# Side-chain choices in a minibinder for a Vibrio LysR-family regulator

The target is a LysR-family transcriptional regulator from Vibrio, or possibly one domain of it.

Target sequence: MAKDFYNNLDLNLLRTFLVIYQEKNLQKASTRLHVSAPALSKSLNRLRHHFDDQLFLKVPRGLSPTPFSDNLAQKIAPTFDTLNNNIKSLQEFAPSDLNGKLTIAISPFLLHAIGKDLFTEIHQQAPNVELHLVNWSKSSLEDISIGTSKLGINYDLPLSRKDIACQFITKDQFRVYVRKDHPIQDRIEFSDVQNYPIATLIAADWNLKESFAEKIIREVDITLQPNIVFRSELPSAILETISETNILFPSTGYIHIERYPNLKALSPIDTEQNLVKDILVYYPIKDKNDPTQQWLLSIITQLLEDWDK

Starting minibinder, 65 residues: SEKYRMKKILPDALIELKKKGYTPSQIEKVAKAFSATIAEEDEDAFEYTFEEAIDIMEIFIHFKN

Predicted starting complex, target first:
């Protein structure tokens, strides 16, 4: 039998398969591949013919890969990533040569606290980059996967994705922030939540359903009932409010408290590990050996590990 | 089976899609998309059987969001 269109398989067609597999959406895949939707339909038809498998099925939420597709992606994706990164590694990397937009998704807790320091370090080394620091949102894992966000900085998430890796960076010792003349002098006890109202930051997909304060108190003593009176996506609104009240604000230990002469940070509750959270960087697995990604990871690591709190 | 460029197949393919029960809106989207693609494709592009062309157009209809 002579070869025809449907029997020829090449690396470009396999790459097309991987992009469709990652996007689970033909329109998004066609945009990423810079091809028309009809061209992508032709490629999928060729793939289906070659493998004698439907590969992707239409479902209410988009595309569902077949078991064959899951197995195919698992087997070939690492090899493509290695090949691409080995070719990239032949180029000399200089951050000063970077240009265009660079987007980093960051937990709202951390963006407020470290955003200036992160900008300063990146800008010093890569002055031609337009840096975008955005709040981590419901779309951030997807944005990281498709590259509209280069990477993300967040705490440990309960969900995992096969196409996203994470790297532990350091531990964050959360503190409780109050006005300078607050009745609590230096150290907070968990029972203090009965005597003072609490404000908390909203971080989508991390603490939207249950605030950080509620999670911690329930783990320590379920009989304590924290009085949450204020939640905001805007840290400055909370910080201004606590400066005029006796409200407690539990948040990241990375806040430059010296910038707030009317506030103080209380000492962490002794011996309790509940106020320690892991900070991780999230990035596409395919970018593990990408020089830009490795450079950003080193900046973030040095910044957070060398942090002069 | 005989193979042809997509350009030659498209008119008869749209009739077949109507017979298969696709809506006028779906058929219009296929016509627009595949007419534009044909104008931009290399003349050395692949040839298709009628059945292959229908399969490709059905993929486009069912997987476009």

The site on the target is mostly helical, comprising L26, Q27, S30 and much of the stretch from A37 to H49. It also includes loop residue S36 and strand residues F56, L57, K58 and L63.

All structures and binding effects here are computed predictions, not experimental measurements. Each candidate is made from, and compared with, the best design so far, called the parent.

## 1. K64F

Problem: Is any binding penalty predicted for K64F?

Solution: None; the prediction is a large bonus. The starting design has no reliable placement on the target, whereas this candidate docks with F64, in the binder's C-terminal loop, against target L26, Q27, A37 and L40. An aromatic ring probably suits this largely nonpolar patch better than a charged lysine does. K64F is carried forward.

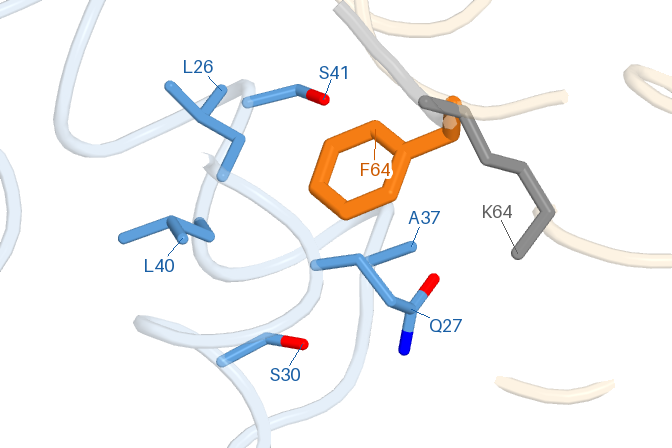
K64F beside target L26, Q27, A37 and L40, with the old side chain gray, the new one orange and target residues blue. Dashes in these pictures mark polar contacts in a single prediction; a bond that most other predictions lack is treated as absent in the text.

## 2. T37M

Problem: Were the binder to carry T37M, how would it fare against the target?

Solution: Likely on par with the parent. In binder helix 2, T37 only grazes target S36 and P38. Methionine rests against target P38 and K42, but binder Y48 loses its own contact with K42, so gain and loss may cancel. The parent stays.

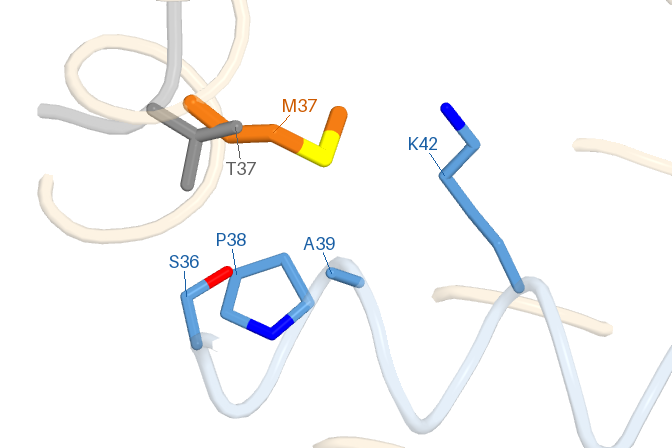
T37M with target S36, P38, A39 and K42.

## 3. E52L

Problem: How does the E52L candidate bind compared with the parent?

Solution: It is predicted to bind far more weakly. E52, in binder helix 3, makes only glancing contact with target N45, yet with leucine there the binder cannot be placed with confidence. So slight a contact does not explain so large a loss. E52 is retained.

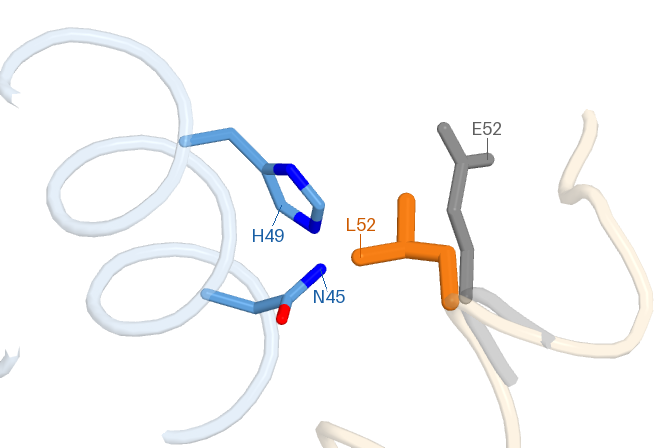
E52L laid onto the parent's pose, near target N45 and H49.

## 4. F63K

Problem: Does F63K bring any binding penalty?

Solution: Yes, a large one is predicted. F63, in binder helix 3, nestles among target L26, L57, K58 and L63, and the lysine candidate finds no convincing docked position. A positive charge is probably unwelcome among leucines and beside another lysine. The change is dropped.

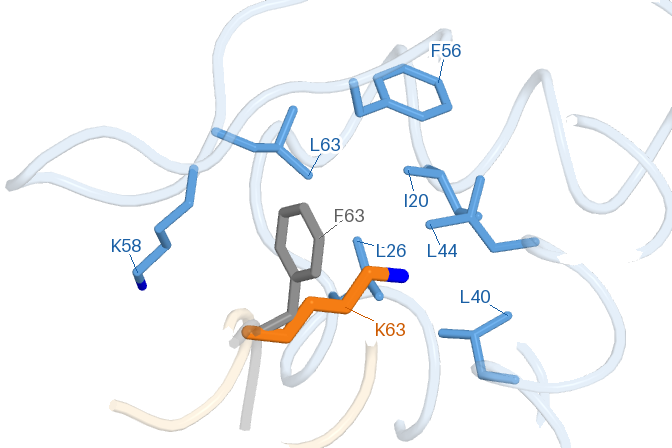
F63K laid onto the parent's pose, with target residues including L26, F56, K58 and L63.

## 5. I56S

Problem: If the binder carried I56S, how would it fare relative to the parent?

Solution: Probably about the same. I56, in binder helix 3, lies against target S41, K42 and N45. Serine keeps only the K42 contact, while binder T37 settles onto target P38. With polar neighbors on the target, this position may gain little from a bulky nonpolar side chain. The parent keeps I56.

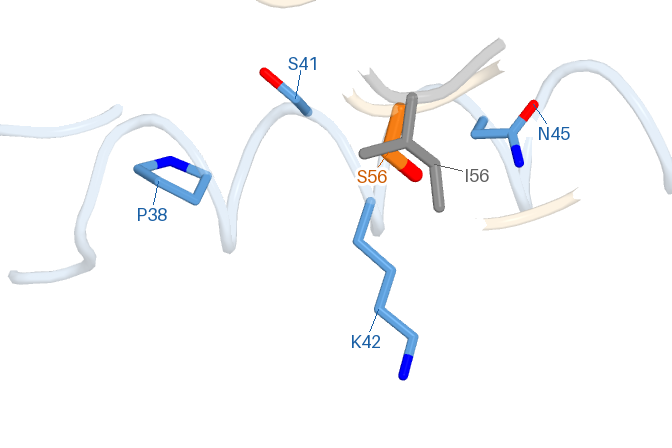
I56S with target P38, S41, K42 and N45.

## 6. F60H/F63I

Problem: How does binding by the F60H/F63I candidate compare with the parent's?

Solution: It is computed to be far weaker. In the parent's helix 3, F60 covers target A37 and P38, while F63 meets target L26, L57, K58 and L63. With both replaced, no dependable binding arrangement emerges. Histidine is more polar and isoleucine has less reach, so either could spoil the fit, but their effects cannot be separated here. Neither is kept.

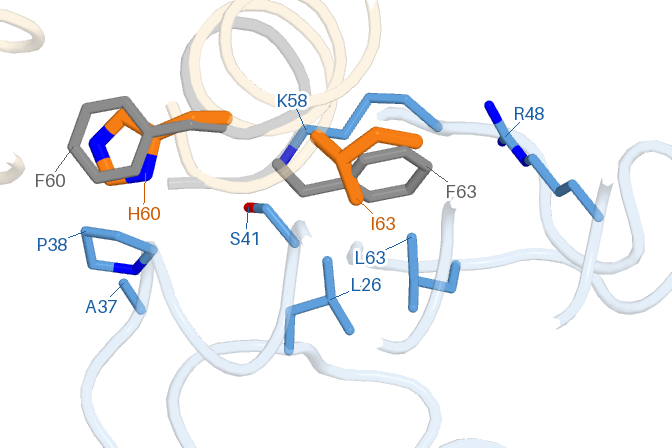
F60H/F63I with target residues including L26, A37, P38, K58 and L63.

## 7. F34G

Problem: Is there any binding penalty from F34G?

Solution: Yes, the modelled penalty is large. F34, in binder helix 2, presses against target P38. Glycine makes no lasting contact, and binder Y48 also comes away from target K42. Besides removing a ring that suits proline's nonpolar face, glycine may loosen the helix. F34 stays.

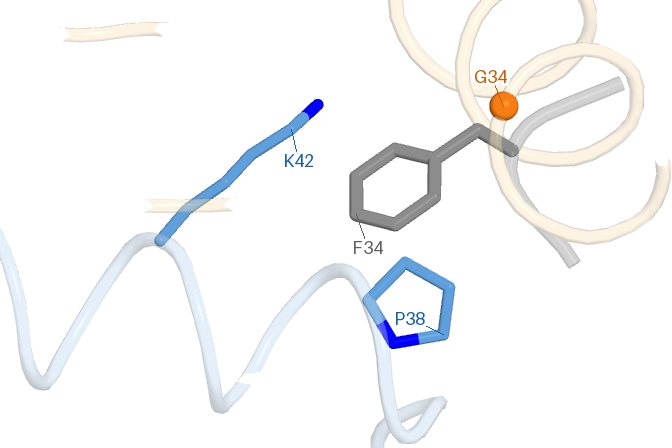
F34G with target P38 and K42.

## 8. T37E

Problem: Were the binder to carry T37E, how would it fare?

Solution: Likely better than the parent. Where threonine merely brushes target S36 and P38, glutamate hydrogen-bonds to S36 and lies against P38. Binder E41 also gains a salt bridge with target K42. Methionine reaches P38 too, without net benefit, which suggests that the polar interactions matter more than added length. T37E is carried forward alongside K64F.

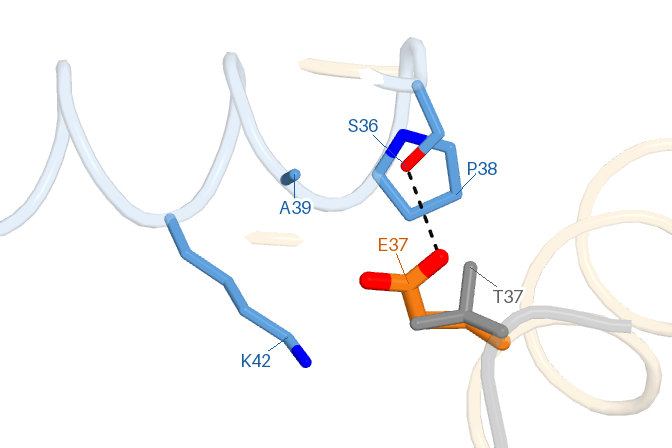
T37E with target S36, P38, A39 and K42.

## 9. F64M

Problem: How does the F64M candidate bind relative to the parent?

Solution: It is expected to bind more weakly. In this parent, F64 touches target L26, Q27, S30, A37 and L40, and methionine keeps all but S30. Both side chains are nonpolar, so the likely difference is shape: a broad, rigid ring may cover the patch better than a flexible chain. F64 is retained.

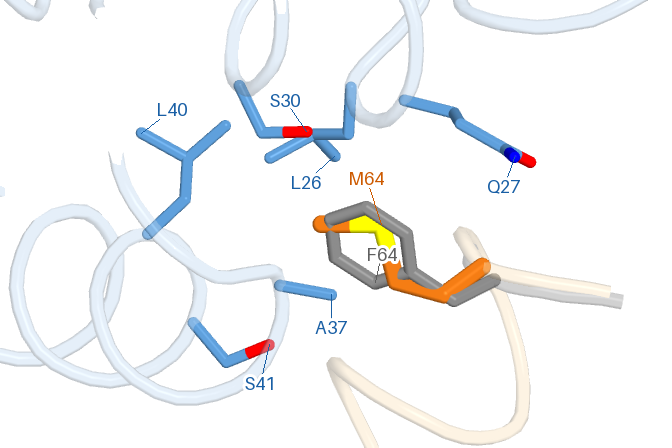
F64M with target L26, Q27, S30, A37 and L40.

## 10. F46E/D55E

Problem: Is any binding penalty expected from F46E/D55E?

Solution: None; the pair gives a predicted bonus. In a binder loop, F46 hardly meets target R46, whereas E46 forms a salt bridge with it. In binder helix 3, D55 skims target N45, whereas the longer E55 hydrogen-bonds to target H49. Both pairings suit a carboxylate, and this candidate alone cannot divide the credit. Both changes are carried forward.

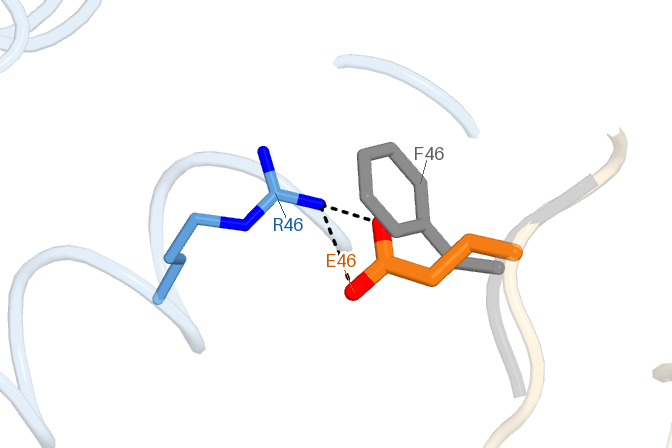
The binder's F46E change beside target R46.

## 11. E55D

Problem: If the binder carried E55D, how would it fare against the target?

Solution: Likely level with the parent. Restoring aspartate trades the hydrogen bond to target H49 for a faint touch on target N45, and binder E46 loses its salt bridge with target R46. The tie suggests that F46E supplies most of the previous gain, although the contacts do not explain how, since the bridge disappears at no clear cost. The parent keeps E55.

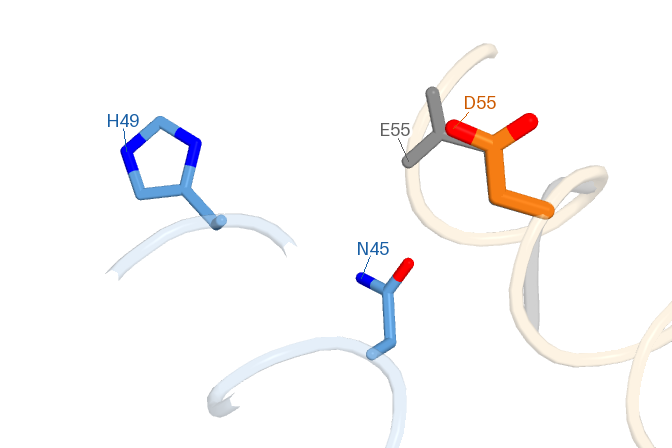
E55D with target N45 and H49.

## 12. F63D

Problem: How does the F63D candidate bind compared with the parent?

Solution: Its predicted binding is far weaker. Aspartate still touches target L26 and gains a salt bridge with target R48, but it gives up the ring's contacts with L57, K58 and L63. Binder I59 also loses contact with target R48. As with lysine here, a charge seems a poor substitute for nonpolar packing, even when it finds a partner. F63 stays.

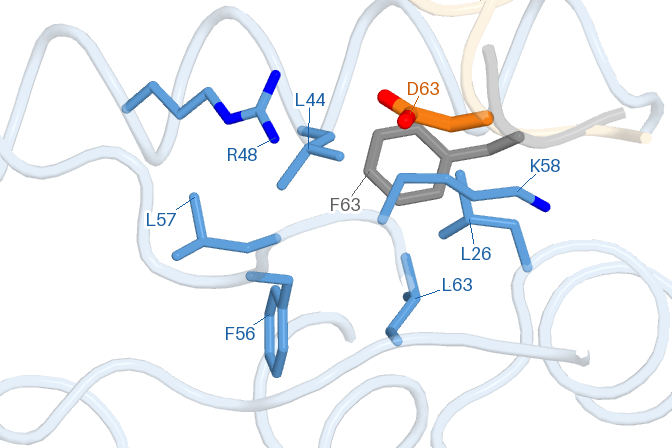
F63D with target residues including L26, R48, L57, K58 and L63.

## 13. Y48D

Problem: Does Y48D carry any binding penalty?

Solution: Yes, a heavy one is computed. Y48, in a binder loop, leans on target K42, and the aspartate candidate has no trustworthy pose. An acid might seem a natural partner for lysine, but tyrosine probably offers a surface for lysine's hydrocarbon stem that the short aspartate cannot. The change is dropped.

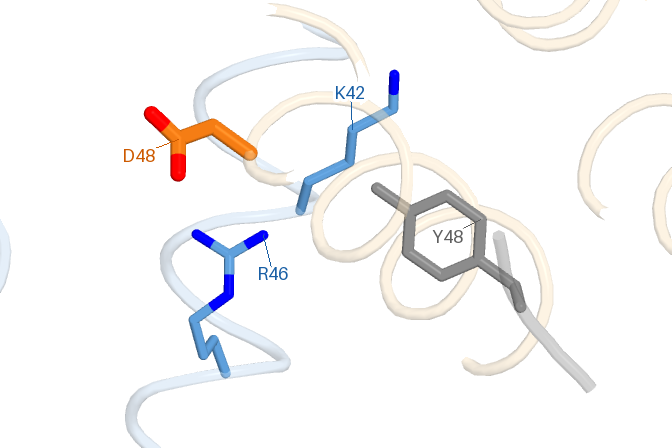
Y48D laid onto the parent's pose, near target K42 and R46.

## 14. Y48L/I59T

Problem: Were the binder to carry Y48L/I59T, how would it fare?

Solution: Likely worse than the parent. Binder L48 scarcely reaches target K42, where tyrosine fits closely. In binder helix 3, I59 spans target S41, L44, N45 and R48, while threonine only rests on S41 and hydrogen-bonds to N45. Binder F63 also loses target L57.

Elsewhere, binder E46 gains a salt bridge with target K42, and binder E55 and H62 gain backbone hydrogen bonds to target N45 and K58, respectively. These polar links apparently fail to repay the lost packing, though neither change can be blamed alone. The parent stands.

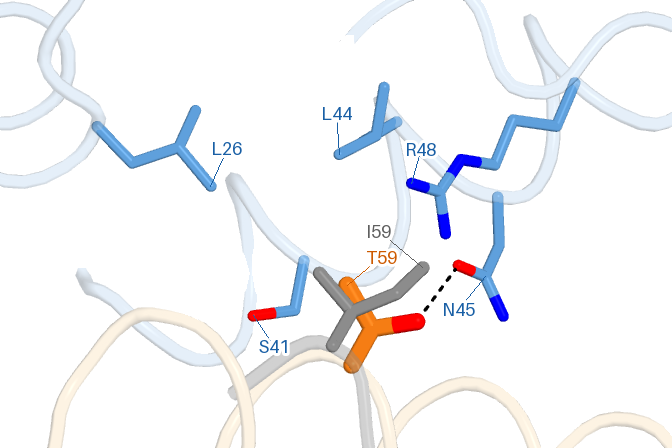
I59T with target L26, S41, L44, N45 and R48.

## What this target wants from a binder

The best design overall is candidate 10, which carries T37E/F46E/D55E/K64F. It has a confidently modelled interface and is predicted to bind far better than the start.

Final sequence: SEKYRMKKILPDALIELKKKGYTPSQIEKVAKAFSAEIAEEDEDAEEYTFEEAIEIMEIFIHFFN

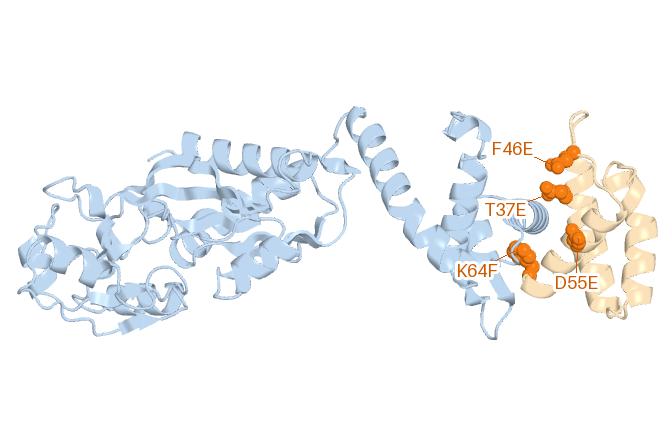
The whole final complex, with the target pale blue, the binder pale orange and side chains that differ from the start as orange spheres.

The predictions favor an interface built on large nonpolar side chains. Phenylalanine is preferred at binder position 63, against target L26, L57, K58 and L63; at position 64, against target L26, Q27, A37 and L40; and at position 34, which joins binder A33 on target P38. Tyrosine is favored at binder position 48, against target K42. Binder I59 and F60 extend the packing and seem worth keeping, although each is changed only as part of a pair.

Around this core, the predictions favor glutamate at binder position 37, by target S36, and at position 46, by target R46. They also favor keeping binder E52, for reasons its contacts leave unclear. Binder position 55 accepts either acid, and position 56 tolerates serine.

The predictions argue against placing a charge at binder position 63, lysine or methionine at 64, glycine at 34 or aspartate at 48, and against giving up close packing in exchange for extra salt bridges or hydrogen bonds.